Student: How does an antibody grip a surface where greasy leucines sit beside exposed backbone and charges of both signs? The target is a PadR family transcriptional regulator from Actinoplanes: MPEPTLLILTALSAQPLHGYGIVQSVLLLSGGEVKLRPGLLFGALDRLDQQGLIAVDREDEVGGRVRRYYRLSDRGAAVLAAQPRPRATVAVRPSLAGGAA

The starting antibody Fv is: VH: QVQLVQSGAEVKKPGASVKVSCKASGYTFNTLNISWVRQAPGQGIEWMGWIIAIVGLTNYAQKVQGRVTMTTDRSTSTAYMDLRSLRSDDTAVYYCARNKGGKGSDSDSYYARQVWGQGTTVTVSS VL: DVVMTQSPLSLPVTLGQPASISCRSSQSLLDDDGDTYLNWFQQRPGQSPRRLIYKASNRASGVPDRFSGSGSGTDFTLKISRVEAEDVGFYYCMQTLQYPRTFGGGTKVEIK

The predicted pose of the binder on its target:
């Protein structure tokens, strides 16, 4: 599997997202080809945070569990902007209300 | 209706290159993420790779790594697969495919809807 | 690479009767997220492939309910509950857990 950094940064360029929201945005951006597994996702988020490319935006507490939202940092935005060929950015619709019953 | 229309058949000599196009048409078009496979005569199907156009990310099968380049032109909704240094065992029908994308937030909707091109026959012979 | 082995290679069938195709992977296709990344494809004569089944048991859009997939781990089955004339062609399993994505060798279904 290719390294997911650019997909994660692109997902966060539209809005801050929690882990599940990032997974859904990356799936949308990849047309179903890239599904980030929890271990891979949180390992990547920790690495990107340590590199200063993303940061914690806020934390909520829901049902006794901390829900962490991540945002793109200025340095992460610069990395994304330095990539050749972002032609058109598909706006990622808020889709966090999926299938939850 | 979403369709993928591929370029016509090609006959090439060993050592040459081929560039197959795959034009997407239809209403619900927002990203051009394309997978490529090939099928040698009388053989099964072999995965070649994919491209995720929005970030320019590609993933190639190791067997063709170094000889293949996948690109897109989003202004014309066309994906390309360029295979260089052709050999006789590259003779195959080449297919492009994409997932149409889901209408829900459910990840399974991306796998449930898929569109394939009609295929492009590439013959490599001396 | 994950090796996908199909059996039988050729499957003559009788219209209206059930048919069954097996696929075995050289390693488990169960991911740690609980999903099994096994697909089935149909290729009618002279046509492009068409996905029938994803994630081992889910039918793709527009696929008739006479097609069903089952299995887990390394052993998988595609079933056609009542074969119709339009079901003639090749059937392939494909794993999408690891790269490269790999297909089985195919099973030719034909009416006897």
């Amino acid at each position: 599997m290719p390294e997911p950094t650019l997909l994660i940064l692109t997902a966060l360029s539209a809005q801050p997202l929690h882990g599940y929201g990032i997974v859904q945005s990356v799936l949308l951006l990849s047309g179903g080809e890239v599904k980030l597994r929890p271990g891979l996702l949180f390992g990547a988020l920790d690495r990107l945070d340590q590199q200063g490319l993303i940061a914690v935006d806020r934390e909520d507490e829901v049902g006794g569990r901390v829900r962490r939202y991540y945002r793109l940092s200025d340095r992460g935005a610069a990395v994304l902007a330095a990539q050749p060929r972002p032609r058109a950015t598909v706006a990622v619709r808020p889709s966090l209300a999926g299938g939850a019953a | 209706q979403v369709q993928l229309v591929q370029s016509g058949a090609e006959v090439k000599k060993p050592g040459a290159s081929v560039k197959v196009s795959c034009k997407a048409s239809g209403y619900t078009f927002n990203t051009l993420n394309i997978s490529w496979v090939r099928q040698a005569p009388g053989q099964g199907i072999e995965w070649m790779g994919w491209i995720i156009a929005i970030v320019g990310l590609t993933n190639y099968a190791q067997k063709v790594q170094g000889r293949v380049t996948m690109t897109t032109d989003r202004s014309t909704s066309t994906a390309y697969m360029d295979l260089r240094s052709l050999r006789s065992d590259d003779t195959a029908v080449y297919y492009c495919a994409r997932n149409k994308g889901g209408k829900g937030s459910d990840s399974d909707s991306y796998y449930a809807r898929q569109v394939w091109g009609q295929g492009t026959t590439v013959t490599v012979s001396s | 690479d994950v090796v996908m082995t199909q059996s039988p290679l050729s499957l003559p069938v009788t219209l209206g009767q059930p048919a069954s195709i097996s696929c075995r992977s050289s390693q488990s296709l169960l991911d740690d997220d609980g999903d099994t990344y096994l697909n089935w494809f149909q290729q009618r004569p002279g046509q492009s492939p068409r996905r029938l089944i994803y994630k081992a048991s889910n039918r793709a859009s527009g696929v008739p309910d006479r097609f069903s997939g089952s299995g887990s781990g390394t052993d998988f089955t595609l079933k056609i509950s009542r074969v119709e004339a339009e079901d003639v062609g090749f059937y392939y399993c494909m794993q999408t857990l690891q790269y490269p994505r790999t297909f089985g060798g195919g099973t030719k279904v034909e009416i006897k």

Tutor: It must cover the nonpolar parts without stranding polar groups away from water. All structures and binding effects here are computed, not measured. Binder residues carry HC or LC, for heavy or light chain, and are numbered sequentially along each; the others are the target's. Each mutant is compared with the template, the best design so far.

Student: What do HC Ile52Asp and HC Ser105Phe do?

Tutor: They are predicted to be severely damaging. HC Ile52 lies against Leu7 and Ser30, while HC Ser105 grazes Gln24. A charge beside leucine is plausibly costly, but the mutant cannot be placed reliably, so its contacts are unknown.

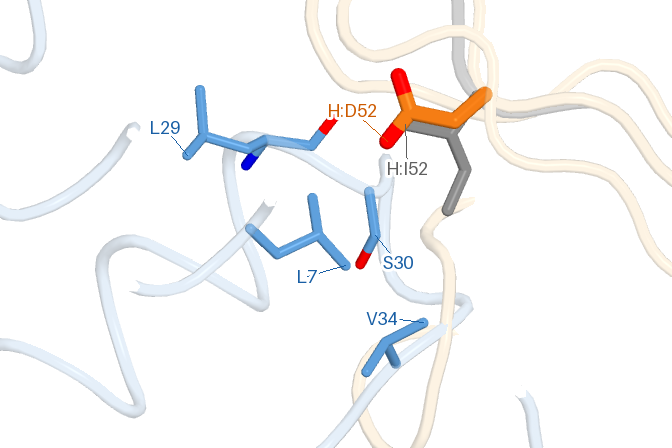
HC Ile52Asp, overlaid on the earlier pose near Leu7 and Ser30, with the old side chain gray, the new orange and target residues blue. Only one of the repeated predictions is pictured each time, with dashes for its possible hydrogen bonds; some don't hold up in repeat predictions, and the text doesn't count them.

Student: And HC Tyr110Leu with LC Tyr37Asp?

Tutor: This is a better predicted binder and becomes the template. HC Leu110 keeps the tyrosine's contacts with Leu27, Leu28 and Gly31, dropping Gly32. LC Tyr37 skims Lys35, whereas the aspartate has no steady partner. The binder resettles, and LC Asp31 switches its salt bridge from Arg37 to Lys35. Either mutation could be responsible.

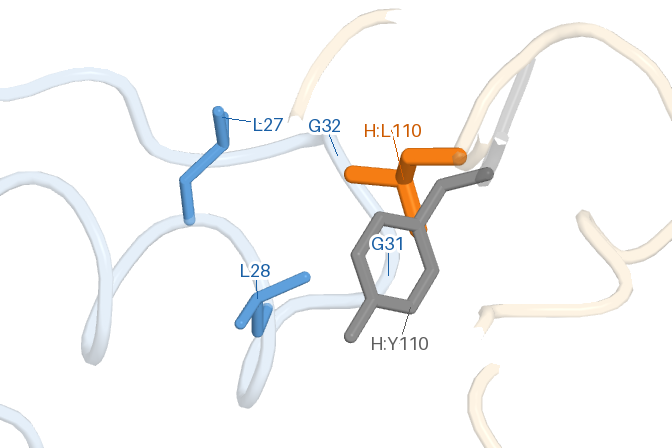
HC Tyr110Leu near Leu27 and Leu28, with the old binder overlaid on the new pose.

Student: What about HC Leu57Asp and HC Asn59Asp?

Tutor: The mutant is a far poorer predicted binder. HC Leu57 covers Pro2 and Leu7, but aspartate only brushes Glu3, Leu6 and Leu7; HC 59 stays against Pro2. Acids probably suit neither this greasy patch nor nearby Glu3.

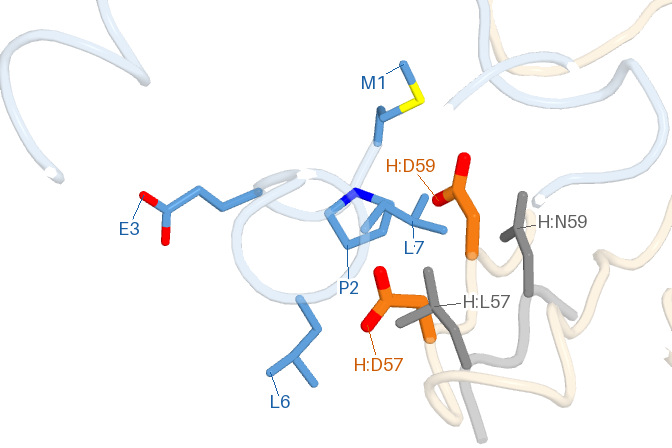
HC Leu57Asp and HC Asn59Asp near Pro2, Glu3 and Leu7.

Student: Suppose we take HC Val55Ile and LC Asp32Asn?

Tutor: That is predicted to be damaging. Isoleucine meets Leu6 and Leu7 just as valine does, and LC 32 goes from grazing Arg37 and Pro38 to resting on Pro38. Losing a negative charge near Arg37 may matter, though the contacts give no clear explanation.

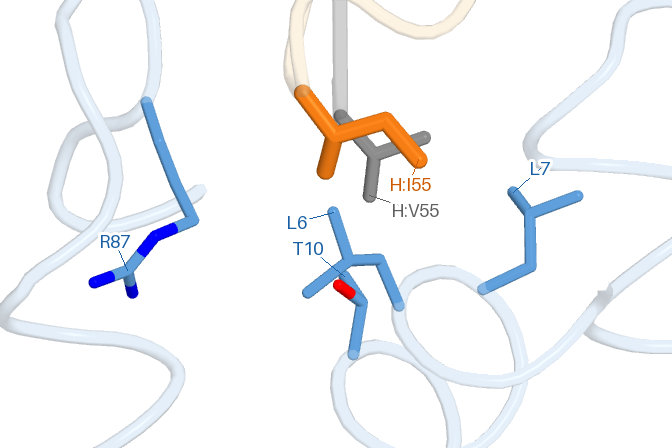
HC Val55Ile beside Leu6 and Leu7.

Student: How do HC Ile54Leu and LC Leu97Gln fare?

Tutor: They are predicted to be advantageous, and both enter the template. HC 54 leaves Pro94 for light contact with Thr10, Leu29 and Arg85. LC 97, formerly just skimming Arg37, hydrogen-bonds to it through its own backbone. Any residue has that backbone, so repositioning may matter more than glutamine's amide.

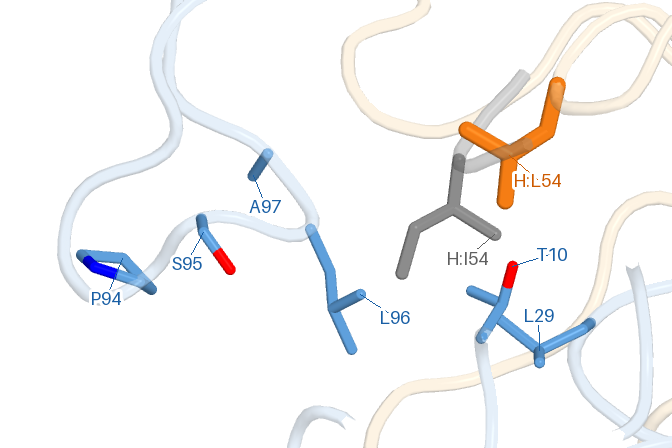
HC Ile54Leu with Thr10, Leu29 and Pro94.

Student: What happens with HC Gly104Asn and LC Tyr99Leu?

Tutor: The pair is predicted to be very damaging. LC Tyr99 touches Met1 and hydrogen-bonds to the Glu33 backbone; leucine, lacking a hydroxyl, keeps neither contact. HC 104 loses its faint touch on Leu28, and HC Ile52 and HC Leu57 come away from Leu7.

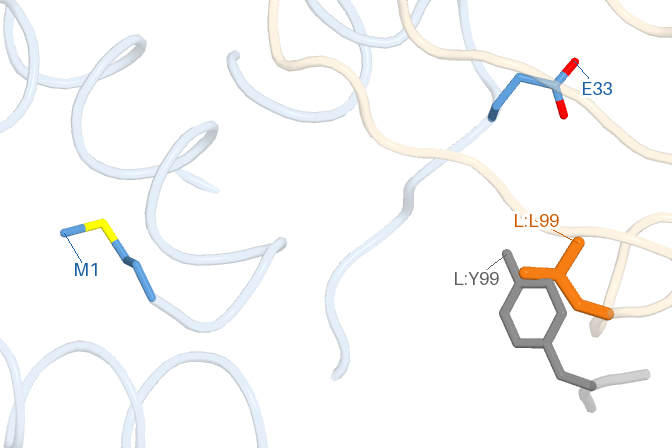
LC Tyr99Leu near Met1 and Glu33.

Student: And HC Tyr27Ile with LC Asp33Tyr?

Tutor: These give a better predicted binder, the new template. LC 33 trades a salt bridge with Lys35 for a ring lying against Tyr20, Val23, Lys35, Leu36 and Pro38, plus a hydrogen bond to the Leu36 backbone. LC Asp37 now pairs with Lys35, while LC Gln97 loses its bond to Arg37. HC 27 makes no steady contact either way, so the new tyrosine is the likelier cause.

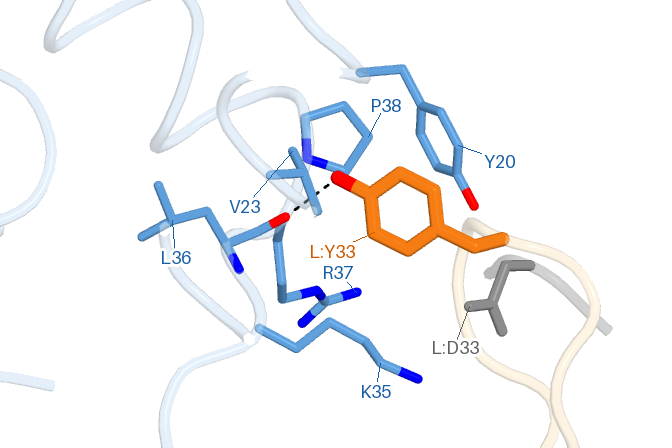
LC Asp33Tyr among Tyr20, Val23, Lys35, Leu36 and Pro38.

Student: What about HC Tyr111Gln with LC Tyr33Asp?

Tutor: A much poorer predicted binder results. LC 33 regains its Lys35 salt bridge but gives up the ring's broad contact. HC Tyr111 rests on Gly32 and hydrogen-bonds to its backbone, while glutamine finds no lasting partner. Both losses could contribute.

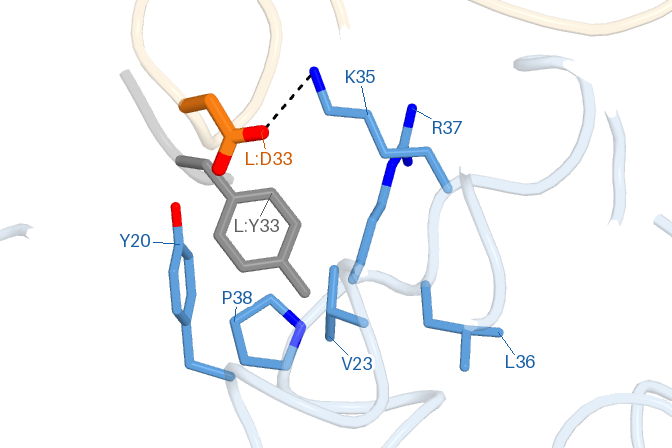
LC Tyr33Asp near Val23, Lys35 and Leu36.

Student: And HC Gly56Ala with LC Tyr33Phe?

Tutor: They are predicted to be damaging. Phenylalanine still meets Val23, Lys35 and Leu36 and adds Arg37, but loses Tyr20, Pro38 and the hydrogen bond. LC Asp32 also loses a salt bridge to Arg37. Neither HC 56 residue steadily touches the target, which suggests the missing hydroxyl matters.

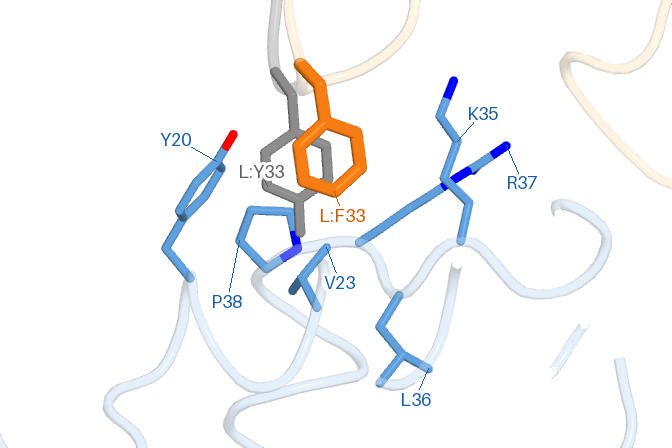
LC Tyr33Phe near Tyr20, Leu36 and Pro38.

Student: What do HC Val55Gln and LC Tyr33Leu give?

Tutor: A far poorer predicted binder. Of the tyrosine's partners, LC Leu33 retains only Lys35, and polar HC Gln55 merely brushes Leu6 and Leu7, which valine covers. Nonpolar contact shrinks on both chains, probably explaining the drop.

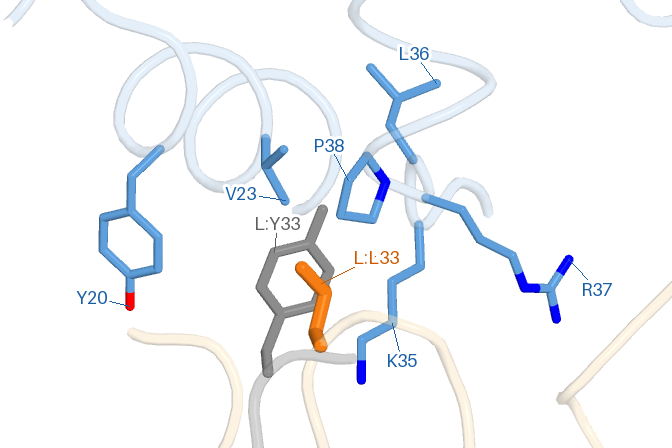
LC Tyr33Leu near Val23, Lys35 and Pro38.

Student: How about HC Tyr111Pro and LC Asp32Gln?

Tutor: This combination is predicted to be damaging. Proline loses the tyrosine's hold on Gly32. Glutamine stays against Pro38 but, being neutral, cannot keep the aspartate's salt bridge with Arg37. Their shares cannot be separated.

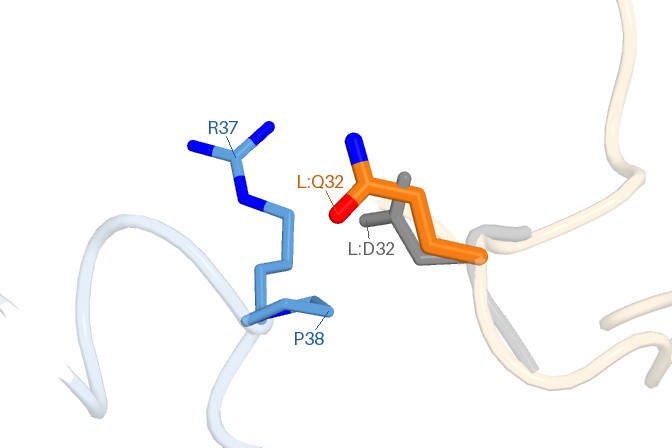
LC Asp32Gln beside Arg37 and Pro38.

Student: And HC Asn99Leu with LC Tyr99Lys?

Tutor: They are predicted to be severely damaging, with no trustworthy placement on the target. In the template, HC Asn99 hydrogen-bonds to the backbone of Gly31, and LC Tyr99 to that of Glu33. Leucine's side chain cannot do this, and flexible lysine may substitute poorly for a rigid ring.

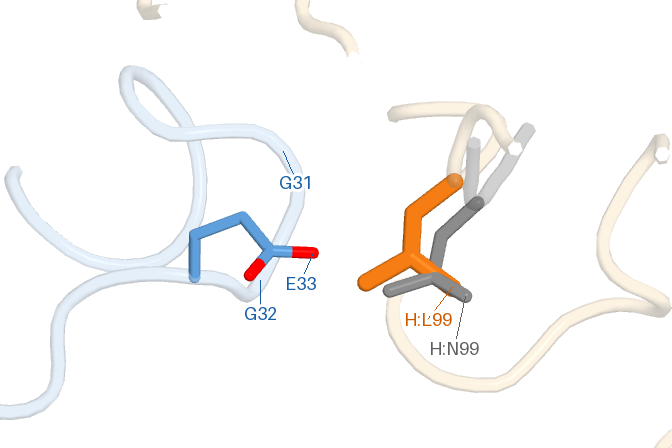
HC Asn99Leu near Gly31, Gly32 and Glu33.

Student: What about HC Ser105Asn and HC Leu110Val?

Tutor: They are predicted to be tolerated, leaving the template unchanged. Valine keeps Leu27, Leu28 and Gly31 and adds Gly32, so a smaller nonpolar residue apparently suffices. HC 105 exchanges glancing contact with Leu28 and Gly99 for a hydrogen bond to the Ala91 backbone, without net gain.

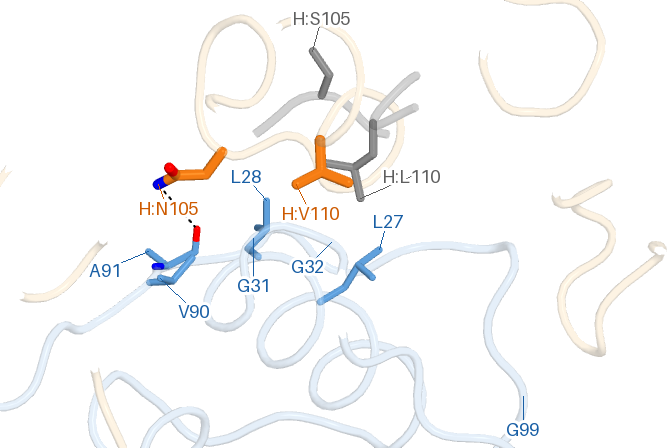
HC Leu110Val and HC Ser105Asn with Leu27, Leu28 and Ala91.

Student: And HC Asn33Asp with HC Ser105Asp?

Tutor: The mutant is a poorer predicted binder. HC 33 remains against Ser30 but loses its hydrogen bond to the Leu29 backbone, probably because aspartate cannot donate one as asparagine does. HC Asp105 still only grazes Leu28.

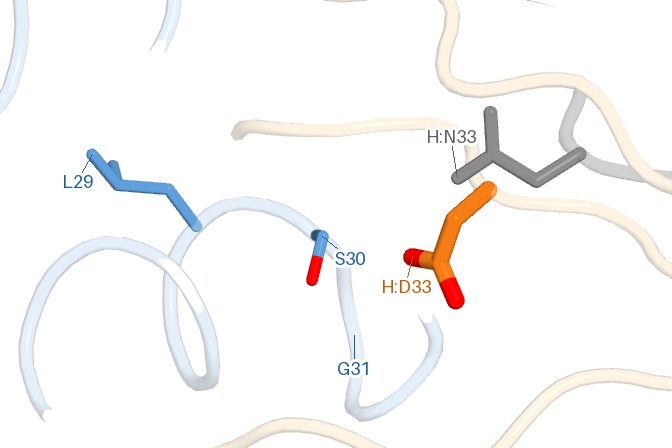
HC Asn33Asp beside Leu29 and Ser30.

Student: How do HC Gly56Thr and LC Asp37Asn fare?

Tutor: Both together are predicted to be tolerated, and the template stands. HC 56 still has no steady contact. LC 37's salt bridge with Lys35 fades to a light touch, perhaps cheaply because LC Asp31 and LC Asp35 also pair with that lysine.

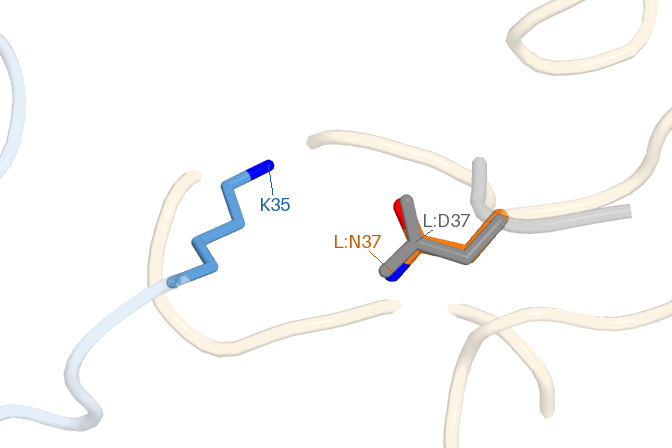
LC Asp37Asn near Lys35.

Student: What about HC Asn59Lys and LC Tyr99Met?

Tutor: They make a poorer predicted binder. HC 59 leaves Pro2 for a salt bridge with Glu3, but HC Trp50 and HC Leu57 also lose Pro2, and the latter loses Leu7. Methionine drops the tyrosine's bond to the Glu33 backbone. The new charge pair apparently cannot repay these losses.

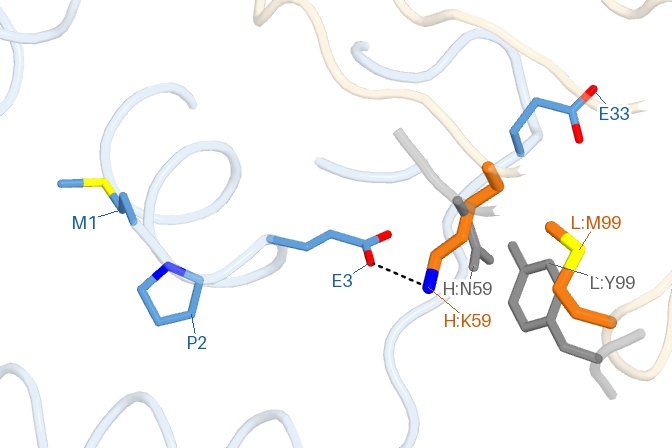
HC Asn59Lys and LC Tyr99Met near Pro2, Glu3 and Glu33.

Student: Which design comes out best?

Tutor: The template carrying HC Tyr27Ile, HC Ile54Leu, HC Tyr110Leu, LC Asp33Tyr, LC Tyr37Asp and LC Leu97Gln. It is a far better predicted binder than the start, with a confidently modelled interface: VH: QVQLVQSGAEVKKPGASVKVSCKASGITFNTLNISWVRQAPGQGIEWMGWIIALVGLTNYAQKVQGRVTMTTDRSTSTAYMDLRSLRSDDTAVYYCARNKGGKGSDSDSLYARQVWGQGTTVTVSS VL: DVVMTQSPLSLPVTLGQPASISCRSSQSLLDDYGDTDLNWFQQRPGQSPRRLIYKASNRASGVPDRFSGSGSGTDFTLKISRVEAEDVGFYYCMQTQQYPRTFGGGTKVEIK

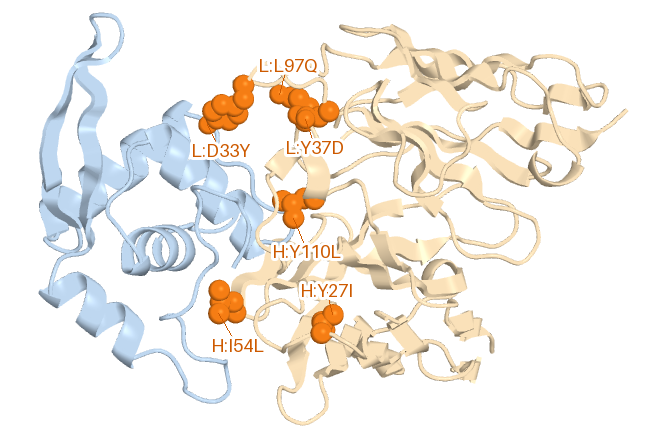
The final complex, target pale blue and binder pale orange, with side chains that differ from the start as orange spheres.

Student: So what does this target want?

Tutor: Mutations come in pairs here, so individual roles are inferred. The predictions favor nonpolar cover for Pro2, Leu6, Leu7 and Ser30 from HC Trp50, HC Ile52, HC Val55 and HC Leu57, with leucine or valine at HC 110 against Leu27 and Leu28. They favor hydrogen bonds to the backbone between Leu29 and Glu33 from HC Asn33, HC Asn99, HC Tyr111 and LC Tyr99.

At LC 33 they favor tyrosine, whose ring and hydroxyl both engage the patch around Leu36, flanked by aspartates for Lys35 and Arg37. LC Asp32 looks worth keeping, while LC Asp37 seems dispensable. They disfavor charged or polar replacements against the leucines, removing backbone-binding side chains, and trading broad packing for a salt bridge.